# Nanobody variants against the ubiquitin thioesterase otu1

The target is the putative ubiquitin thioesterase otu1 from Schizosaccharomyces pombe.

Target sequence: MSSLRLRLKYENQSAVETVEANATVGSFLDLVAAKFSLPRNSIALKFGFPPQDIPLVNSDVPLSTLVSSGQQILVLKNAATSFSTNEPAKPPIPNAATKPTFPPQTEISNPPAVSHQSKNTSQDPPYVSTPIGDIALRVMPDDNSCLFRALSKPLGFSPYELREIVANQVLSNPDIYSTAILGKPSIEYASWIRKETSWGGYIELSILSSHFGVEICSVDVKTGRVDSYNPQPATGQRTYIVYSGIHYDLAALAAVLWDTDVDVVLFDASDVTITPYVQQLASLLKNMHYYTDTASFSIRCTICGTGLVGEKDATAHALATGHTQFGEY

Starting nanobody, numbered sequentially along the chain: DVQLVESGGGLVQPGGSLRLSCAASGFTFSQYDVGWFRQAPGKEREFIGAISWGGSRTYYADSVKGRFTISRDNSKNTLYLQMNSLRPEDTAVYYCAKDRGSSYTWRSPRAYDYWGQGTLVTVSS

Predicted structure:
Amino acid sequence: MSSLRLRLKYENQSAVETVEANATVGSFLDLVAAKFSLPRNSIALKFGFPPQDIPLVNSDVPLSTLVSSGQQILVLKNAATSFSTNEPAKPPIPNAATKPTFPPQTEISNPPAVSHQSKNTSQDPPYVSTPIGDIALRVMPDDNSCLFRALSKPLGFSPYELREIVANQVLSNPDIYSTAILGKPSIEYASWIRKETSWGGYIELSILSSHFGVEICSVDVKTGRVDSYNPQPATGQRTYIVYSGIHYDLAALAAVLWDTDVDVVLFDASDVTITPYVQQLASLLKNMHYYTDTASFSIRCTICGTGLVGEKDATAHALATGHTQFGEY
Amino acid sequence: DVQLVESGGGLVQPGGSLRLSCAASGFTFSQYDVGWFRQAPGKEREFIGAISWGGSRTYYADSVKGRFTISRDNSKNTLYLQMNSLRPEDTAVYYCAKDRGSSYTWRSPRAYDYWGQGTLVTVSS
């Protein structure tokens, strides 16, 4: 790894910075201070989802041991102005026909080598109970491959393989995946998406849903909006991912909350009842403040600086962190 | 034929350090996440940590975070575990493992399809 590419967000300002892989926390803090004209000692940095503090005490630590390329770094100071998140405009979904290449995921439970997940995770995943069982959030590792990791089980391919499929589809269909759609030439886009450090988004969802003949529904935590990719899937199957503004996770029907090996992750696309259940999960996650959006904050935790929308968010924050001191944003 | 061979285990005093290696062959090492597990006598196999296929992200169990460092050298097809501040409870057989690729869970042994034979680490005064 020769460099880290990070998205810095401070109030209404965003910047993409590339730093050397051996950059230290201290050198990065100097860069952030200069970029946003902030006193170095007033800066708090958070990364990942849910946002976690970057320890600033030991400034000689390599940044790469704490964060991954492609992550968003939140920059905070005591004098706060809310920041609107600007996402790229979504182009039309391309009409790329692909034949489904795999059967529905019907994994027979294998005898476990380890019968249960380690207790080091401390609690059950977020879930909602429904007439068909528990719809649970399966949290992906906080890295730039989270979209591809969320789709690995439903589609049956590794994140590496899914990126290769996307790259090959882009190269094979340059009339569909033009510079106007991609924002760069198809050859450059294919090289870019092959990198472990590149985030996937709607272009990748469109390609993968079409290639595998599976409908992919992305359910937005903040708004409850459902974006459907390939709504008439050739396989008749649908999977759900949960989008939190910077991160993708998987929604699963969990026969056993702590055992992901028996999850149901593909659903009959004609079943109209599943989407509302996943929207209930998204509503639970919204109440837990499981998303990034600084534009609507009205209060803040005075201990960690986390922006919160209201009394229910403050309660959820207190339950999750133990922090009970709040002020006006 | 897929092979994973651990080395570098041995006897070390509490507070000491040890570096384990895992030599991989028979598959394209750079395309797969790989992980470390350990198993103490009479206990189930415990997840230690994992590293992404390109090396940009590492994952650690809480019990070793801050003391253990995972790295990989894709040009040498080798996975490493640097263990510092060792404690008697770190005594175990340490295994490296190859992720099968189509799982979203890195902590479960069932996410891994090939395992090494293990190397013994003993932390004792």

Every structure and outcome here is a computed prediction, not a laboratory measurement.

## Trial 1

Q: What happens when the starting binder, the first parent, takes Ser52Tyr and Trp53Phe in CDR2?

A: Predicted affinity decreases sharply, and neither edit is kept. In the parent, Ser52 hydrogen-bonds to target Glu196, while Trp53 rests against target Tyr160 and Glu196. The variant cannot be placed reliably on the target. A bulky tyrosine may not fit where serine does, but the effects of the two edits cannot be separated.

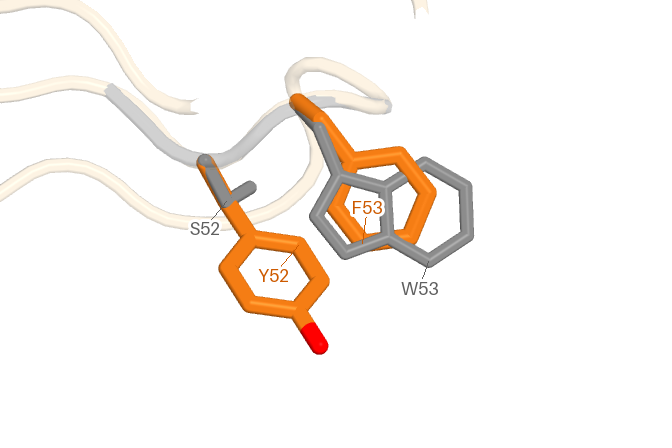
Ser52Tyr and Trp53Phe, with old side chains gray and new ones orange; target residues, blue in other close-ups, are too distant to draw. The close-ups each come from a single predicted structure, whose polar contacts are dashed; some don't hold up in repeat predictions, and the text doesn't count them.

## Trial 2

Q: How does the pair Trp53Tyr and Arg57Tyr, also in CDR2, fare?

A: Predicted affinity increases greatly, and this variant becomes the parent. Binder Tyr53 keeps the packing against target Tyr160 and Glu196 and adds a hydrogen bond to Arg163. Binder Arg57 touched target Asp143 and bonded to the backbone of Asp142. Its replacement lies against target Asp143, Asn144, Glu196 and Thr197 and hydrogen-bonds to Asn144. A ring with a polar tip plausibly suits both sites, though neither edit can be credited alone.

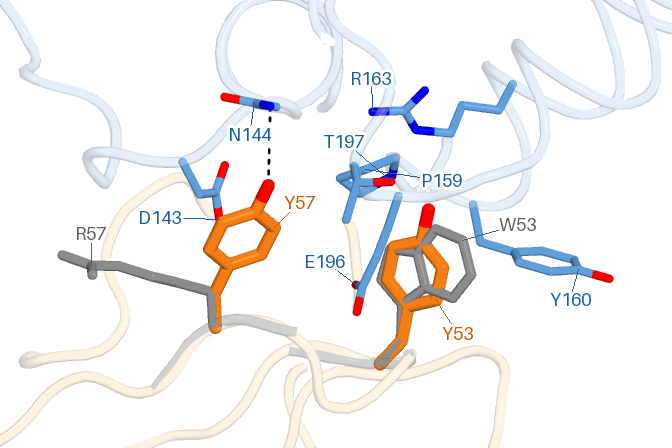
Trp53Tyr and Arg57Tyr with target Asp143, Asn144, Tyr160, Arg163, Glu196 and Thr197.

## Trial 3

Q: What does Ser102Asn do in the binder's CDR3?

A: It is predicted to be harmless but brings no gain, so the parent stays. Ser102 only grazes target Ser152 and Lys153, whereas asparagine packs against Ser152 and Gly156. Some contacts appear elsewhere, but the backbone hydrogen bond between binder Gly101 and target Ser158 disappears. The gains and the loss may cancel.

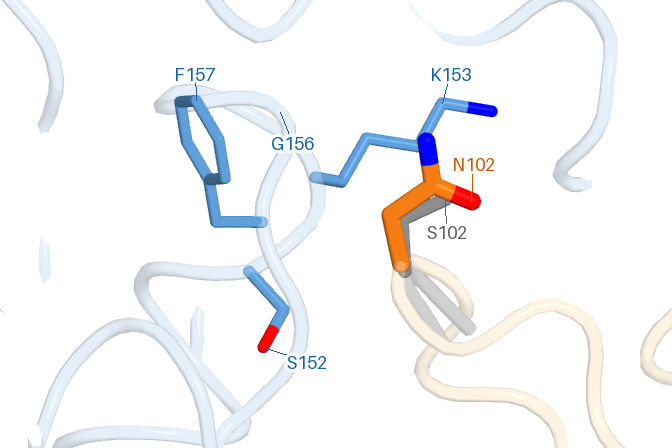
Ser102Asn with target Ser152, Lys153, Gly156 and Phe157.

## Trial 4

Q: What follows from Gly101Thr, one position earlier in CDR3?

A: The predicted effect is neutral, and glycine is retained. Threonine gives up the backbone pairing with target Ser158, bonds through its own backbone to target Ser152, and leans on Phe157 and Ser158. Other contacts form, while binder Tyr104 loses its hydrogen bond to target Asp263. This looks like an even exchange.

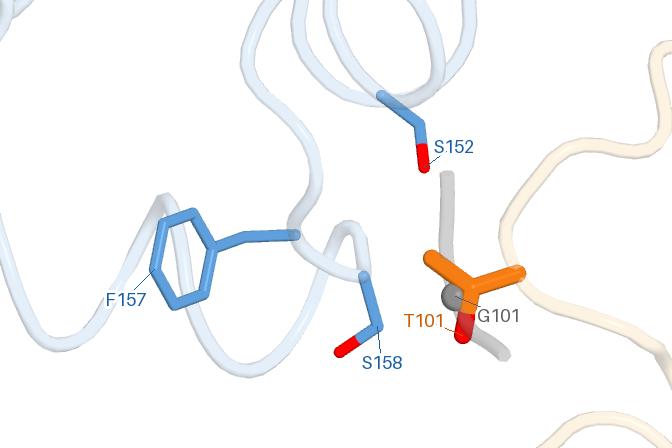
Gly101Thr with target Ser152, Phe157 and Ser158.

## Trial 5

Q: How does the binder respond to Tyr53His in CDR2?

A: The edit is predicted to be very harmful and is dropped. Tyr53 packs against target Tyr160 and Glu196 and hydrogen-bonds to Arg163, but with histidine no dependable arrangement of the complex emerges. The smaller ring may be unable to provide the same packing and reach.

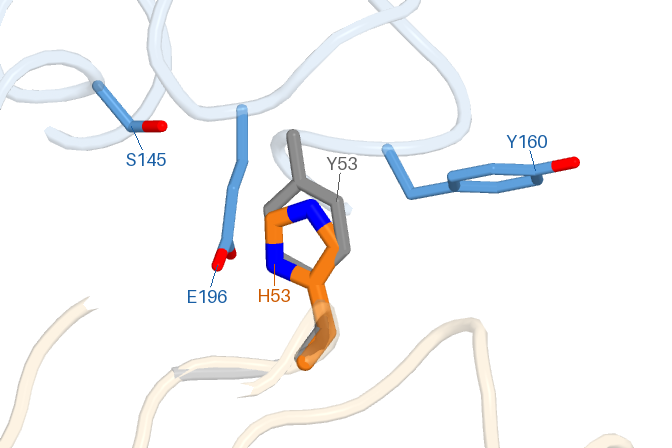
Tyr53His with target Ser145, Tyr160 and Glu196.

## Trial 6

Q: What is the effect of Gly101Lys in CDR3?

A: The predicted effect is strongly negative, so the parent stands. Binder Gly101 pairs backbone to backbone with target Ser158, whereas the lysine variant's position on the target is uncertain. Since threonine is tolerated here, the likelier problem is lysine's length or charge rather than the loss of glycine itself.

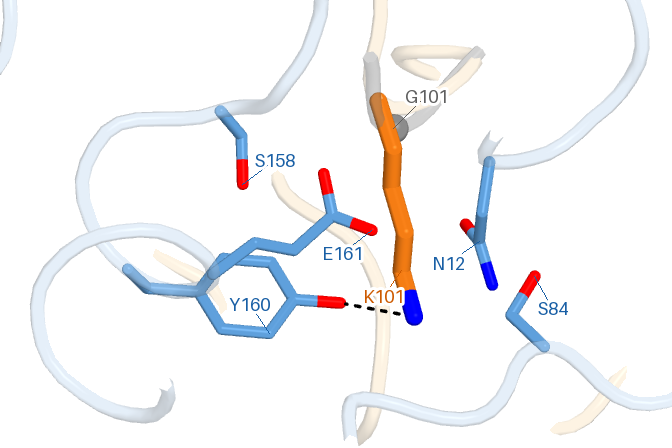
Gly101Lys with target Asn12, Ser84, Ser158, Tyr160 and Glu161.

## Trial 7

Q: What comes of combining Ser52Tyr with Tyr57Arg in CDR2?

A: Predicted affinity decreases steeply, and both edits are discarded. They remove the side chains that hydrogen-bond to target Glu196 and Asn144, respectively, and no trustworthy binding geometry remains. The starting design docks with Arg57, and both variants carrying Tyr52 fare badly. Suspicion therefore falls on Tyr52, although neither variant isolates it.

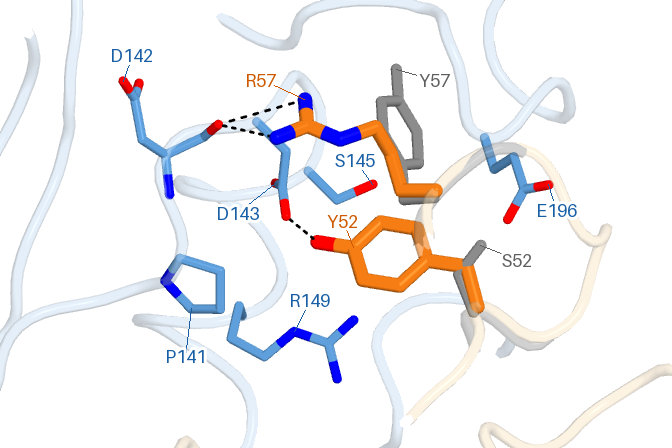
Ser52Tyr and Tyr57Arg with target Pro141, Asp142, Asp143, Ser145, Arg149 and Glu196.

## Trial 8

Q: How does Ser102Thr in CDR3 compare with the parent?

A: It is predicted to be helpful and is carried forward. Where serine only brushes target Ser152 and Lys153, threonine settles against Ser152, Gly156 and Phe157. Its extra methyl group may improve the fit, but the binder also shifts on the target, so the benefit need not be purely local.

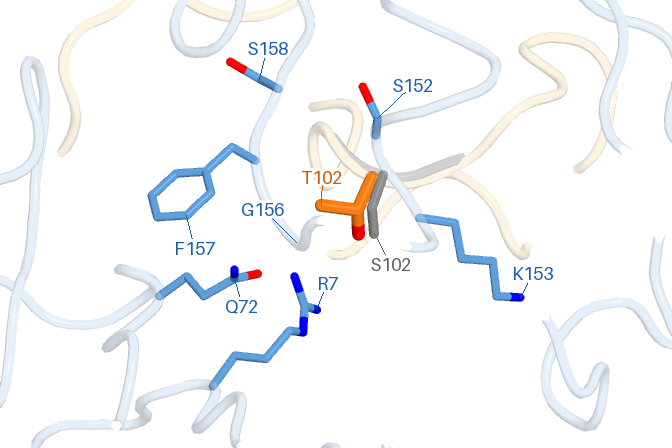
Ser102Thr with target Ser152, Lys153, Gly156, Phe157 and Ser158.

## Trial 9

Q: What does Thr102Ile do at the same binder position?

A: Predicted affinity decreases, and threonine stays. Isoleucine touches the same target residues, Ser152, Gly156 and Phe157, so the local contacts do not explain the result. Farther along, binder Thr105 gains a hydrogen bond to target Thr260, and binder Arg110 moves its packing from target Asp259 to Asp261. Position 102 may prefer threonine's combination of compact branching and a hydroxyl, which serine, asparagine and isoleucine each fail to match.

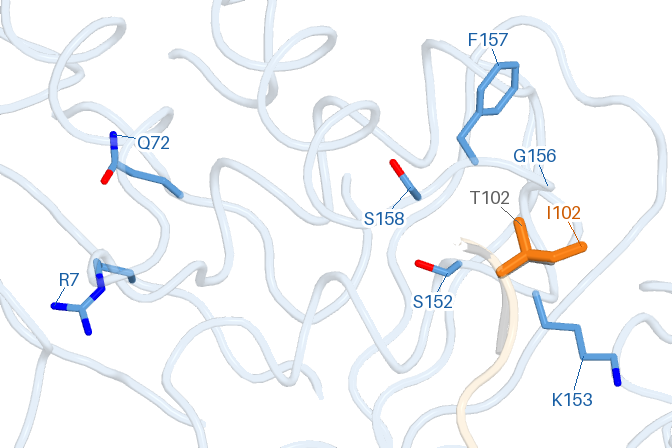
Thr102Ile with target Ser152, Lys153, Gly156, Phe157 and Ser158.

## Trial 10

Q: What happens with Gln31His in the binder's CDR1?

A: The predicted effect is slightly positive, and His31 joins the parent. Both side chains lie against target Tyr160, and binder Arg110 gains packing with target Asp261. A flat imidazole may suit the tyrosine ring a little better than a flexible amide does.

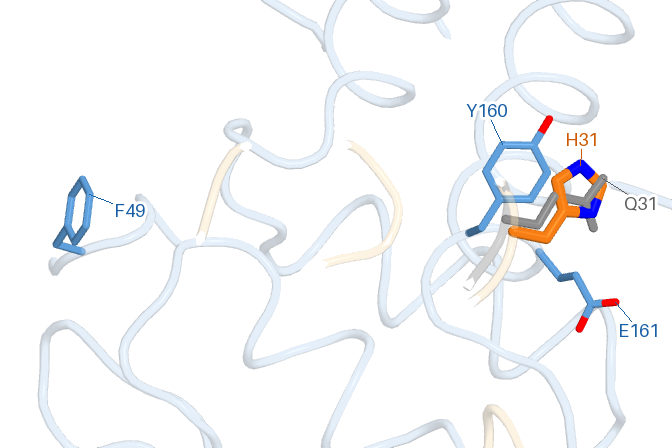
Gln31His with target Phe49, Tyr160 and Glu161.

## Trial 11

Q: How does Gly101Asn in CDR3 turn out?

A: It is predicted to be harmful and is not kept. In the current parent, Gly101 makes only glancing contact with the target. Asparagine hydrogen-bonds to the backbones of target Gly156 and Ser158 and packs against Phe157 and Ser158. However, binder Thr102 loses its packing with target Ser152 and Gly156, and binder Tyr59 switches its hydrogen bond to the backbone of target Asp143. The new contacts may cost more elsewhere than they contribute.

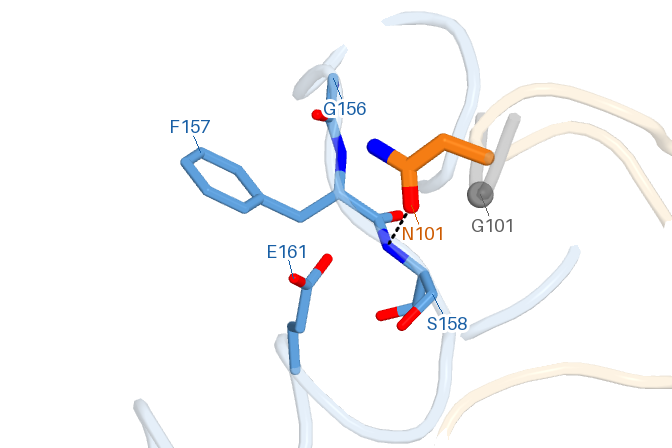
Gly101Asn with target Gly156, Phe157, Ser158 and Glu161.

## Trial 12

Q: What is the result of Thr105Asp in CDR3?

A: Predicted affinity increases, making this the parent. Binder Thr105 has no consistent partner, whereas aspartate touches and hydrogen-bonds to target Thr260. Binder Tyr59 also gains packing with target Asp143, while binder Thr102 loses it with target Ser152. A carboxylate is a good hydrogen-bond acceptor and probably helps anchor this part of the loop.

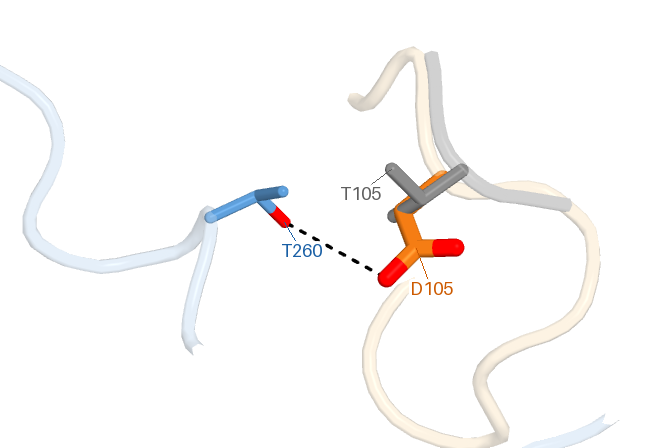
Thr105Asp with target Thr260.

## Trial 13

Q: What does Tyr53Arg do in CDR2?

A: The predicted effect is negative, so tyrosine remains. Arginine still lies against target Tyr160 and Glu196, and it forms hydrogen bonds with Glu196 and the backbone of Arg194. But it brings a positive charge close to target Arg163, tyrosine's hydrogen-bond partner. The binder shifts, and its Asp105 loses the bond to target Thr260. Charge repulsion is a plausible cause.

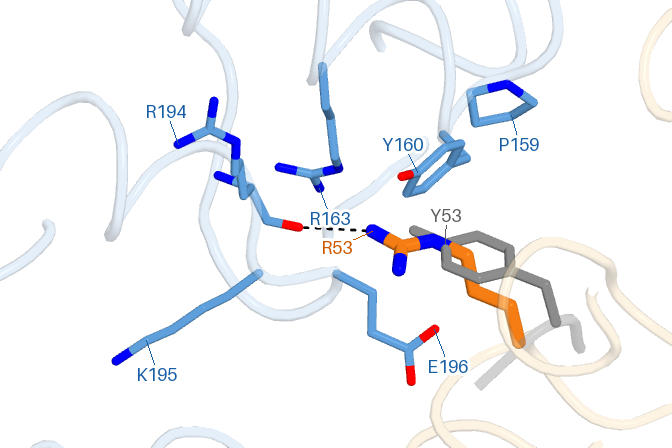
Tyr53Arg with target Tyr160, Arg163, Arg194 and Glu196.

## Trial 14

Q: How does His31Val in CDR1 fare?

A: Predicted affinity decreases, and the parent is unchanged. In this parent, His31 both packs against and hydrogen-bonds to target Tyr160. Valine keeps the packing, but its side chain cannot form the bond. Together with the near equivalence of glutamine and histidine, this suggests a preference for a longer, polar side chain.

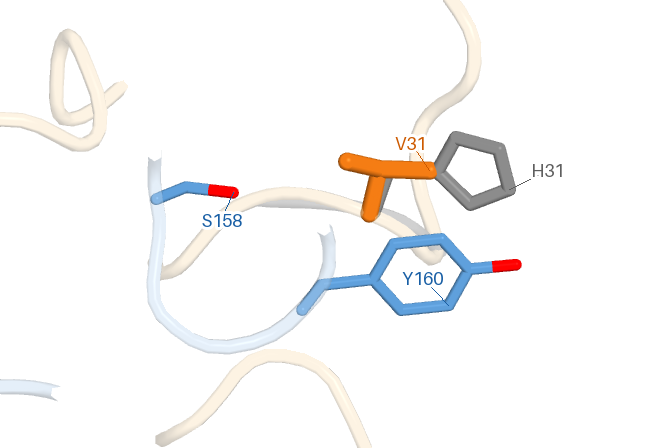
His31Val with target Ser158 and Tyr160.

## Trial 15

Q: What follows from Ser52Met in CDR2?

A: The edit is predicted to be harmful, and serine is retained. Methionine trades the hydrogen bond to target Glu196 for packing against target Ser145 and Arg149. Binder Tyr57 also loses its packing and hydrogen bond with target Asn144. Position 52 seems to need a small hydrogen-bond donor, which also fits the results with Tyr52.

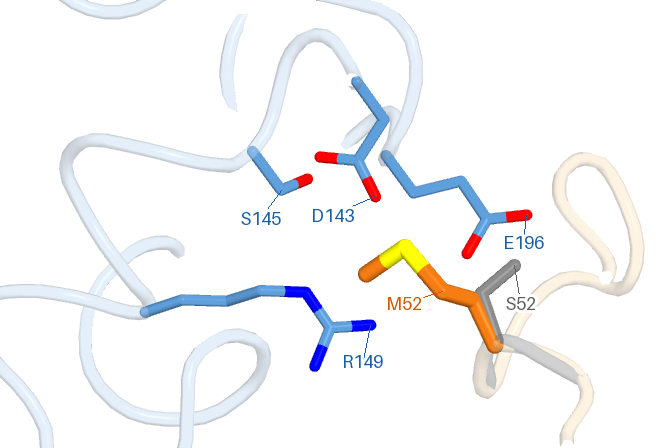
Ser52Met with target Asp143, Ser145, Arg149 and Glu196.

## The resulting design and what otu1 wants

The best design is the variant from trial 12, which carries Gln31His, Trp53Tyr, Arg57Tyr, Ser102Thr and Thr105Asp. Its predicted affinity is far above that of the starting design, and its interface is modelled with confidence.

Final sequence: DVQLVESGGGLVQPGGSLRLSCAASGFTFSHYDVGWFRQAPGKEREFIGAISYGGSYTYYADSVKGRFTISRDNSKNTLYLQMNSLRPEDTAVYYCAKDRGTSYDWRSPRAYDYWGQGTLVTVSS

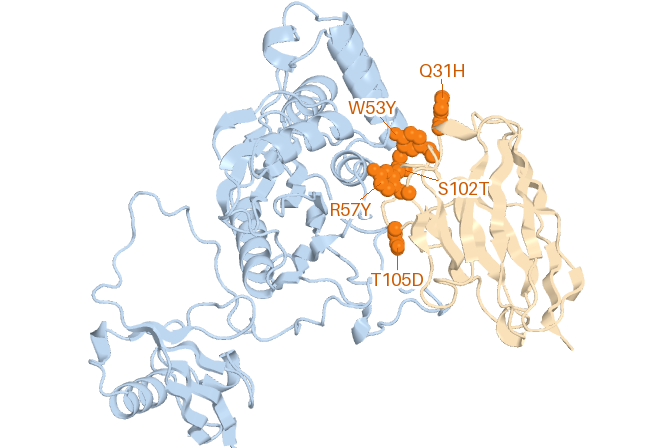
The whole final complex, with the target pale blue, the binder pale orange and the side chains that differ from the start as orange spheres.

The predictions favor a CDR2 that grips target Glu196 through binder Ser52, Ser56 and the backbones of Gly54 and Gly55. Around this core they favor tyrosines that both pack and hydrogen-bond: binder Tyr53 at target Tyr160 and Arg163, and binder Tyr57 at target Asp143 and Asn144. In CDR1, they prefer a polar residue at position 31 against target Tyr160, with histidine slightly ahead of glutamine. In CDR3, they favor glycine at 101 (threonine is tolerated in an earlier parent), threonine at 102 against target Gly156 and Phe157, and aspartate at 105 to reach target Thr260.

Other binder residues contribute contacts but are never varied, so their preferences are untested. Asp33 forms a salt bridge with target Arg149, and Arg110 does so with target Asp259 and Asp261. Binder Tyr59 and Trp106 cover target Pro141. Binder Tyr104 sits among target Arg138, Met140, Lys153, Leu250 and Thr260 and hydrogen-bonds to Asp263.

On the binder, the predictions argue against bulk at 52, histidine or arginine at 53, lysine or asparagine at 101, isoleucine at 102 and valine at 31.